Engineer: The target is destrin, with this sequence: MASGVQVADEVCRIFYDMKVRKCSTPEEIKKRKKAVIFCLSADKKCIVVEEGKEILVGDVGATITDPFKHFVGMLPEKDCRYALYDASFETKESRKEELMFFLWAPEQAPLKSKMIYASSKDAIKKKFPGIKHEYQANGPEDLNRTCIAEKLGGSLIVAFEGSPV

The starting minibinder has this sequence: GRRKRRRLKRESDRLIRVAQRFLASGLYTPEEEETLRFMVAFLRKHGALLESPDEDEAEVAYEAVRFAMKEVRKYLRELRRLAAARQ

Co-folded model of the target and the binder:
Amino acid sequence: MASGVQVADEVCRIFYDMKVRKCSTPEEIKKRKKAVIFCLSADKKCIVVEEGKEILVGDVGATITDPFKHFVGMLPEKDCRYALYDASFETKESRKEELMFFLWAPEQAPLKSKMIYASSKDAIKKKFPGIKHEYQANGPEDLNRTCIAEKLGGSLIVAFEGSPV
Amino acid sequence: GRRKRRRLKRESDRLIRVAQRFLASGLYTPEEEETLRFMVAFLRKHGALLESPDEDEAEVAYEAVRFAMKEVRKYLRELRRLAAARQ
């Protein structure tokens, strides 16, 4: 049963596509999402995809040099968002790609927005079965590579998105 | 479990009553009152869901109420500071 805020079918489909990685041809892989931002609909009843706020795998190394920096730049200074980010990182033994679920809840966001996003987080997370990483950022100081690497695996992480941590 | 949810419901209801006394005081701006009314409505809605027979729904409500209560307490403290400063 729905507990209040609904999650749009498109959000669930995007999560599934990003998690399962069904795409196998080079053309399909280029169109796979690297990052996507979700927001509340205008009536606050539904979590929807925010139009124009995505990074495709094919953009990385072409039009976008630093995908994490670009992702951070898509987050509004004065409102909350959710996001999925397919993090590329390294340990001493391997390279990994794992989905992160973000709650962006900056101090300057309206109090009502912060309450709605924070309280809806668990409901949207239940639509993302198997996601391993959740990260809440409350300001730009939480969006640095060191903080993210700590969440991903602490001292075991040696690089994030190709840059040493 | 059920014991923690019942305790949280009682604590939430008490906090709602405190918030209602703030609203009745006349000490706060229309914007401050609108915000506090939103918070009260939020606590009422999610507080009712703590009693849901759907365990998943009740778990989601538990975290929502916990979070909301922290924000309400913080906001009530700020409202007290503002009222004192306006004397």
């Amino acid at each position: 049963m729905a507990s209040g805020v609904q999650v749009a079918d498109e959000v669930c489909r995007i999560f599934y596509d990003m998690k399962v990685r069904k795409c196998s041809t080079p053309e399909e892989i280029k169109k796979r999402k690297k990052a996507v931002i979700f927001c509340l609909s205008a009536d606050k009843k539904c979590i929807v995809v925010e139009e124009g706020k995505e990074i495709l795998v094919g953009d990385v190394g072409a039009t976008i040099t630093d995908p994490f920096k670009h992702f951070v730049g898509m987050l509004p200074e004065k409102d909350c968002r959710y996001a999925l980010y397919d993090a590329s990182f390294e340990t001493k033994e391997s390279r990994k790609e794992e989905l992160m679920f973000f709650l962006w809840a900056p101090e300057q966001a309206p109090l009502k927005s912060k309450m709605i996003y924070a309280s809806s987080k668990d409901a949207i997370k239940k639509k993302f079965p198997g996601i391993k990483h959740e990260y809440q950022a409350n300001g730009p100081e939480d969006l640095n590579r060191t903080c993210i690497a700590e969440k991903l695996g602490g001292s075991l992480i040696v690089a994030f998105e190709g840059s040493p941590v | 479990g059920r014991r923690k949810r019942r305790r949280l419901k009682r604590e939430s209801d008490r906090l709602i009553r405190v918030a209602q006394r703030f609203l009745a005081s006349g000490l706060y701006t229309p914007e401050e009152e609108e915000t506090l009314r939103f918070m009260v409505a939020f606590l009422r809605k999610h507080g009712a869901l703590l009693e849901s027979p759907d365990e998943d729904e009740a778990e989601v409500a538990y975290e929502a109420v916990r979070f909301a209560m922290k924000e309400v307490r913080k906001y009530l403290r700020e409202l007290r500071r503002l009222a004192a400063a306006r004397q």

Analyst: Every structure and binding outcome here comes from a computed prediction, not a measurement.

Engineer: What happens with E34A in the binder's second helix and E57K in its third?

Analyst: The variant is a poorer predicted binder than the starting design, which remains the incumbent. Two acidic side chains give way to a methyl group and a lysine, making the binder more positive. Neither design has a reliable placement on destrin, so contacts cannot explain the decline.

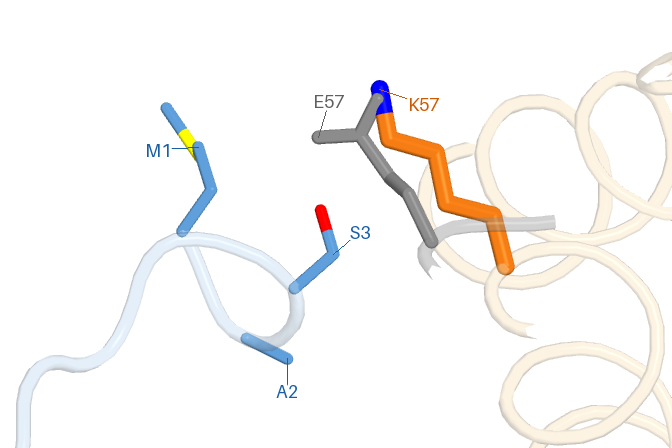
E57K near destrin's Met1, Ala2 and Ser3, with the old side chain gray, the new one orange and target residues blue. Dashes in these pictures mark polar contacts in a single prediction; a bond that most other predictions lack is treated as absent in the text.

Engineer: How about M39Y, in the second helix?

Analyst: The modelled interaction gets weaker. A flexible methionine becomes a bulkier, more rigid aromatic residue. It may be harder to accommodate, but the binder's position is uncertain both before and after.

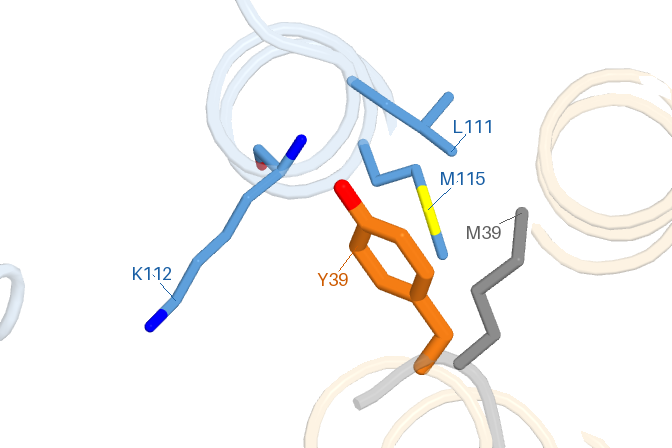
M39Y beside the target's Leu111, Lys112 and Met115.

Engineer: And F38K, one residue earlier?

Analyst: That substitution is predicted to be damaging. It trades a hydrophobic ring for a charged side chain that is costly to bury, although without a dependable model of either complex I cannot point to a lost contact.

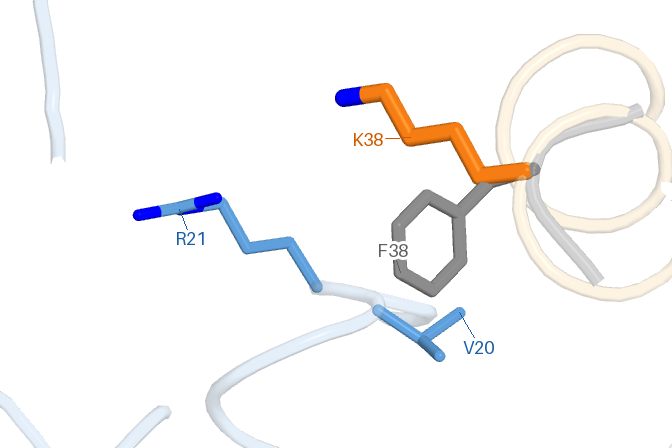
F38K near the target's Val20 and Arg21, with the old binder laid onto the new pose.

Engineer: Suppose M39Y is paired with A64L in the third helix.

Analyst: The pair comes out behind the incumbent in the prediction. Both substitutions add bulk, and the binder still has no clear position on destrin. Since M39Y also loses alone, this says little about the leucine.

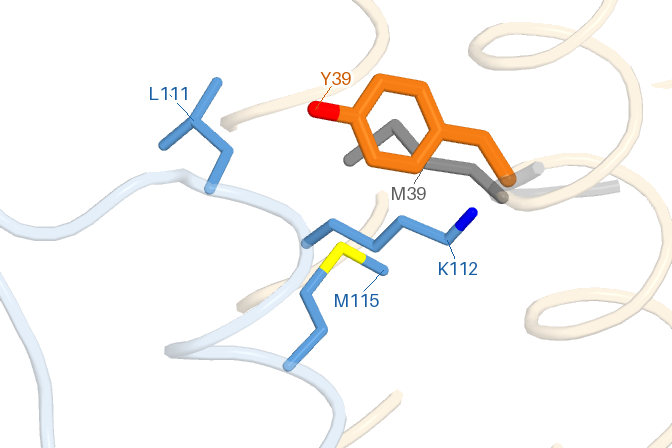
M39Y in the paired variant, with the target's Leu111, Lys112 and Met115.

Engineer: What about T35Y in the second helix, with D54L in the loop that follows?

Analyst: Together they weaken the modelled interaction. A small polar residue becomes a large aromatic one, and the loop exchanges a negative charge for a hydrophobic group. The geometry is too uncertain to show which matters.

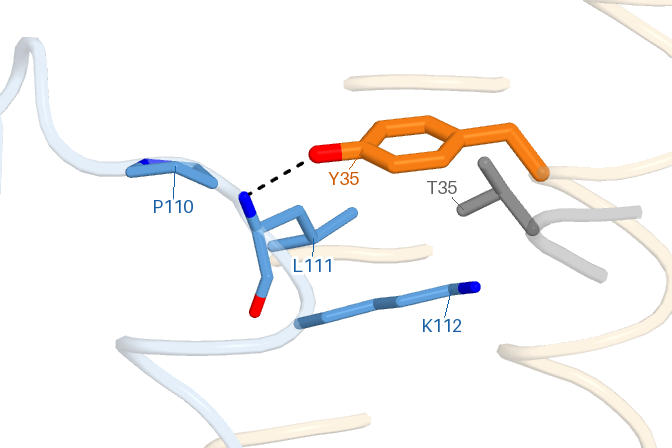
T35Y alongside destrin's Pro110, Leu111 and Lys112.

Engineer: How does M39F fare with F67Y in the third helix?

Analyst: The result is a poorer predicted binder. Binder position 39 again receives a ring, while the existing ring at 67 gains a hydroxyl. There are no trustworthy contacts to compare, and this variant cannot separate the two effects.

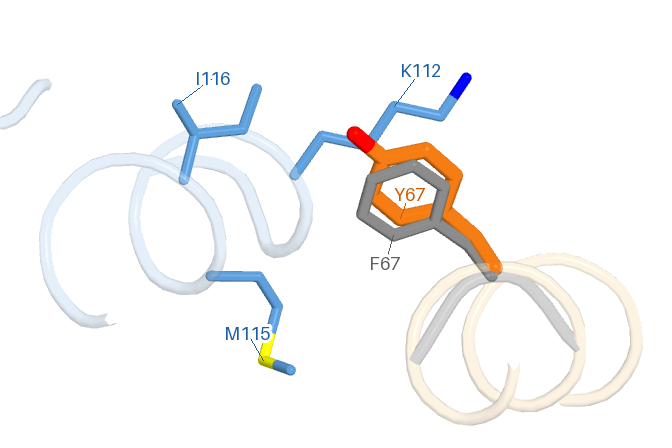
F67Y near the target's Lys112, Met115 and Ile116, with the old binder superimposed on the new pose.

Engineer: Take E34Y and V60Y, a tyrosine on each of those helices.

Analyst: The combination is predicted to be damaging. Large rings replace an acid and a compact hydrophobic side chain. How the proteins meet remains unresolved, and so does the cause.

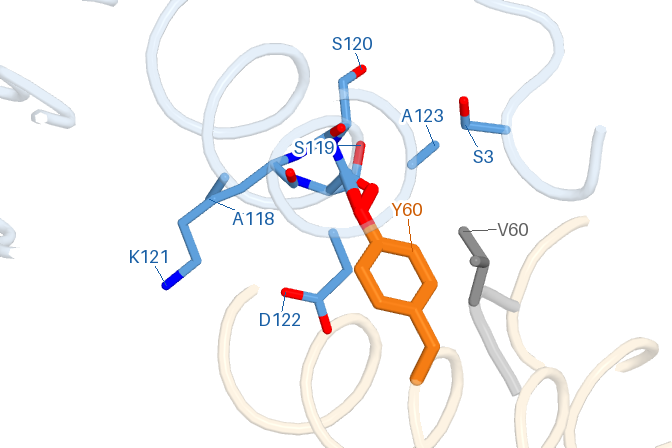
V60Y with destrin's Ser3 and the stretch from Ala118 to Ala123.

Engineer: And if E34Y comes with E57N?

Analyst: That also falls behind in the prediction. The binder loses two negative charges, still without a credible binding arrangement. Every variant replacing its Glu34 has lost ground, which hints that the acid is useful, but each includes a second substitution.

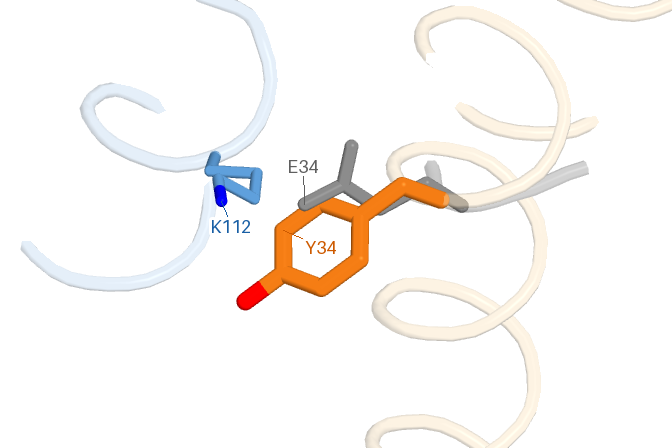
E34Y next to the target's Lys112.

Engineer: What does D56W do, near the start of the third helix?

Analyst: It is predicted to be tolerated, with essentially no change. The original aspartate has no contacts I can assign, whereas the tryptophan rests against destrin's Lys126. A broad ring can suit a lysine's hydrocarbon stem, but no advantage follows, and the starting design stays the incumbent.

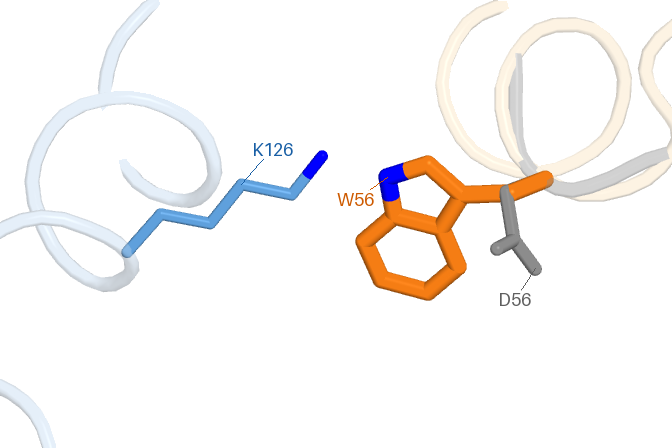
D56W and the target's Lys126, with the old binder overlaid on the new pose.

Engineer: Back in the second helix, how does M39T compare?

Analyst: The modelled interaction gets much stronger, and this variant becomes the incumbent. Where the methionine design has no settled placement, this one sets its second and third helices against destrin's helical surface from Leu111 to Asp122.

The binder's Thr39 itself only grazes the target's Leu111 and Met115. I infer that the shorter side chain makes room for its neighbours to pack, which also fits the losses in variants with tyrosine or phenylalanine here.

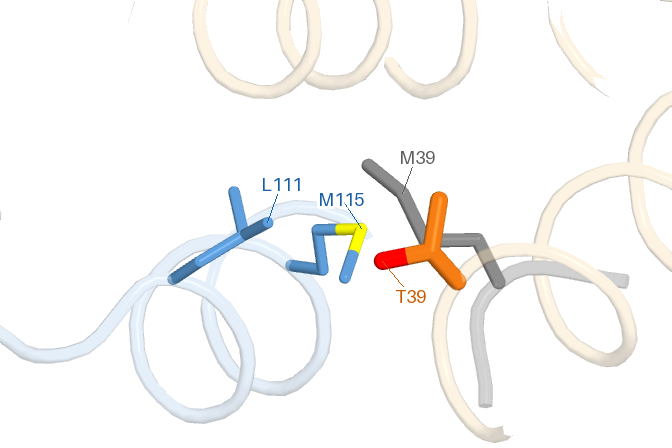
M39T with destrin's Leu111 and Met115.

Engineer: With M39T carried forward, what about A64V and F67Y in the third helix?

Analyst: This is a better predicted binder, so both substitutions join the incumbent. The binder's Val64 meets destrin's Ser119, as the alanine did, and its Tyr67 keeps the phenylalanine's contacts with destrin's Lys114 and Ala118.

With the partners unchanged, the gain may reflect a closer fit: valine adds a little volume, and tyrosine gives the ring a polar tip. Neither can be credited alone. F67Y also appears in a losing variant with M39F, so its value may depend on the surrounding residues.

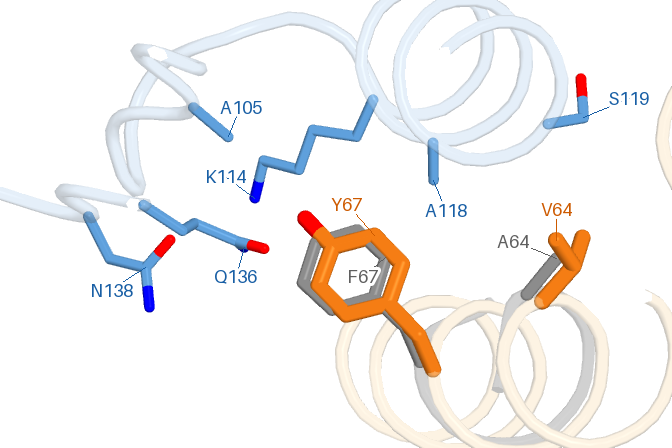
F67Y and A64V among target residues including Lys114, Ala118 and Ser119.

Engineer: How do V60R and Y75M fare, toward opposite ends of that helix?

Analyst: They come out behind the new incumbent in the prediction. The binder's Arg60 keeps valine's contact with destrin's Asp122 and adds a salt bridge to it, but also brings positive charge close to destrin's Lys126. Methionine at binder position 75 still touches the target's Leu111, as tyrosine did.

That leucine, however, loses the binder's Thr35 and Val72, the latter shifting to the target's Met115. Repulsion and looser packing could outweigh the added salt bridge.

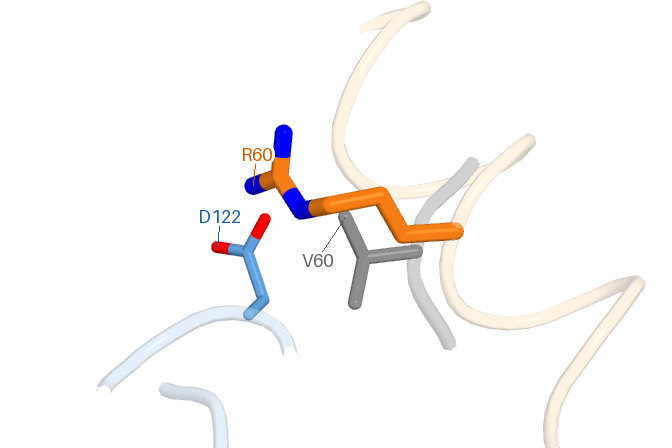
V60R beside the target's Asp122.

Engineer: What about the neighbouring substitutions F38Q and T39V, in the second helix?

Analyst: The modelled interaction gets weaker. The binder's Phe38 spans destrin's Lys112, Met115 and Ile116, while glutamine reaches only the lysine. Valine at binder position 39 engages the target's Met115 more fully than threonine does.

Elsewhere, the binder's Glu34 loses its salt bridge to destrin's Lys112, and the binder's Thr35 and Ala68 part from destrin's Leu111 and Met115, respectively. A polar amide probably covers this hydrophobic patch less well than a ring, though the valine may contribute to the loss.

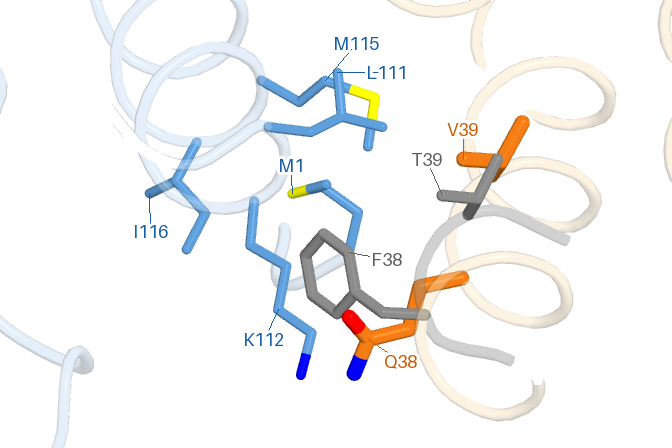
F38Q and T39V with target residues including Leu111, Lys112, Met115 and Ile116.

Engineer: Suppose the third helix takes A68G and E71M.

Analyst: That makes a poorer predicted binder. The binder's Ala68 sits against destrin's Met115, which glycine scarcely reaches. Methionine at binder position 71 touches the target's Leu111, Lys114 and Met115, and removes an acid from near the target's Glu107. It also gives up glutamate's salt bridge to that lysine, while the binder's Thr35 and Val72 lose contact with the leucine.

The missing charge pair, the missing methyl group or glycine's tendency to loosen helices could each be responsible.

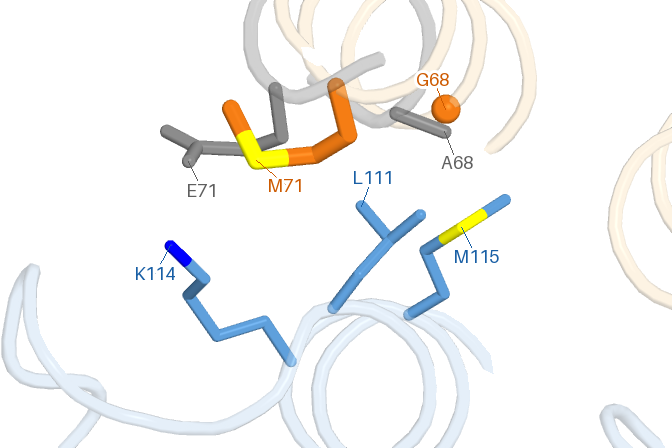
E71M and A68G near destrin's Leu111, Lys114 and Met115.

Engineer: What follows from F42K in the second helix and Y75G in the third?

Analyst: The pair is predicted to be severely damaging, and the binder sits differently on destrin. In the incumbent, Phe42 lies against the target's Met115 and Ser119, and Tyr75 against the target's Leu111. The glycine holds no consistent contact. The lysine instead hydrogen-bonds to the backbone of destrin's Gln136, touches and hydrogen-bonds to its Asn138, and forms a salt bridge with its Asp142.

These polar contacts apparently cannot make up for losing two rings from the helical patch, although each substitution's share is unknown.

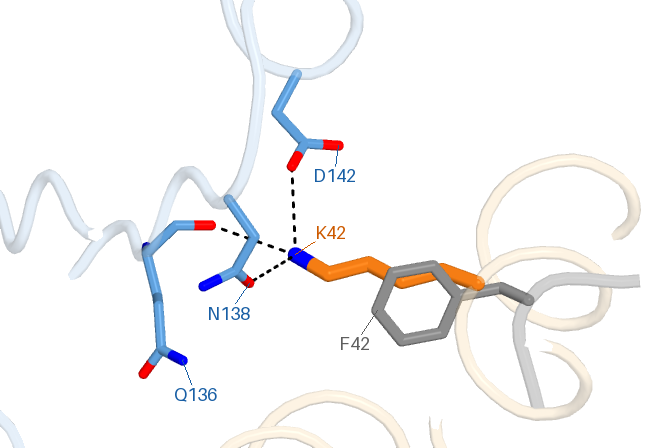
F42K with the target's Gln136, Asn138 and Asp142, the old binder laid onto the new pose.

Engineer: And A68Q with K74R, both in the third helix?

Analyst: The modelled interaction becomes far weaker. Glutamine reaches destrin's Lys114, Met115 and Ala118, where alanine touches only the methionine. Meanwhile the binder's Tyr67 loses its hold on that same lysine and alanine, suggesting that the longer neighbour crowds it out.

Arginine also lacks the salt bridge from the binder's Lys74 to destrin's Glu107, yet remains near the like charge of destrin's Lys114. A new contact between the binder's His46 and the target's Ser119 does not appear to compensate.

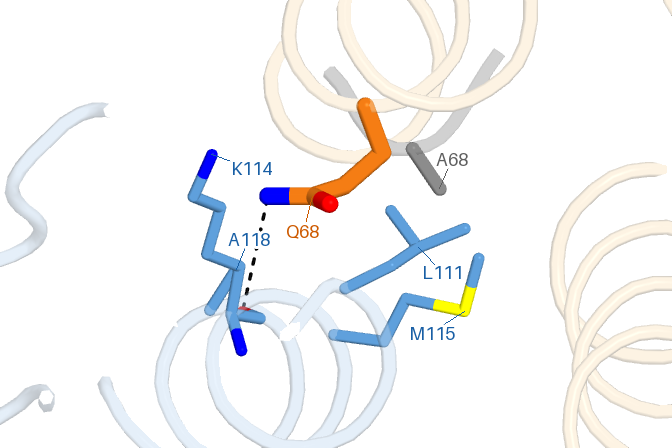
A68Q among the target's Leu111, Lys114, Met115 and Ala118.

Engineer: How about F42I in the second helix, with V60L in the third?

Analyst: The variant comes out behind in the prediction. Isoleucine keeps phenylalanine's contacts with destrin's Met115 and Ser119 and adds its Ala2, while leucine meets the target's Asp122 just as valine does.

The surrounding packing shifts. The binder's Thr39 settles against the target's Leu111 and Met115, and the binder's His46 gains the target's Ser119, but the binder's Val64 and Val72 lose that serine and leucine, respectively. These mixed changes do not clearly explain the decline.

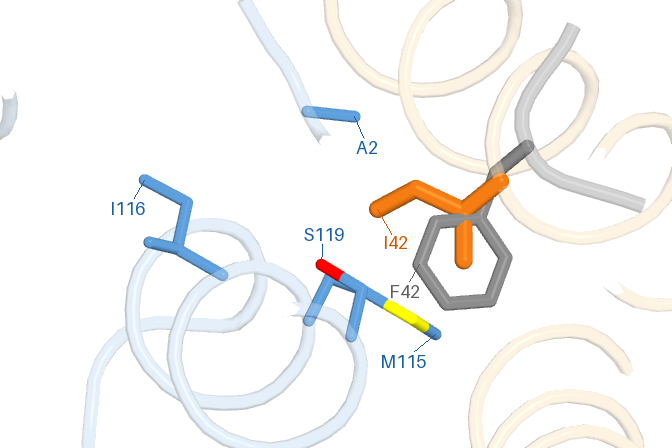
F42I near destrin's Ala2, Met115, Ile116 and Ser119, with the old binder superimposed on the new pose.

Engineer: Which design is best overall?

Analyst: The incumbent carrying M39T, A64V and F67Y is a far better predicted binder than the start, with a confidently modelled interface. Its sequence is: GRRKRRRLKRESDRLIRVAQRFLASGLYTPEEEETLRFTVAFLRKHGALLESPDEDEAEVAYEVVRYAMKEVRKYLRELRRLAAARQ

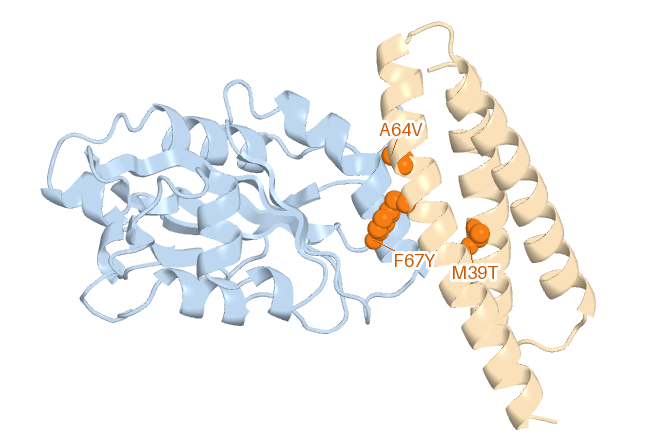
The whole final complex, with destrin pale blue, the binder pale orange and the side chains changed by M39T, A64V and F67Y as orange spheres.

Engineer: What does destrin want from a binder?

Analyst: The predictions favor two helices fitted closely around its Leu111 and Met115. Aromatic side chains at binder positions 38, 42, 67 and 75 cover that patch and the adjoining surface. Between them, the favored binder residues are compact: threonine at 39, which has the clearest individual evidence, alanine at 68 and valine at 64. The binder's Thr35 and Val72 help enclose the target's Leu111, and its Val60 rests against the target's Asp122.

Around this core, the preferred model pairs the binder's Glu34, Glu71 and Lys74 with destrin's Lys112, Lys114 and Glu107, respectively.

Although much of the evidence comes from paired substitutions, the predictions argue against bulk at binder positions 39, 60 and 68, glycine in the contacting helices, and giving up the rings or salt bridges. They favor preserving the fit of the whole patch over adding contacts at one residue while its neighbours lose theirs.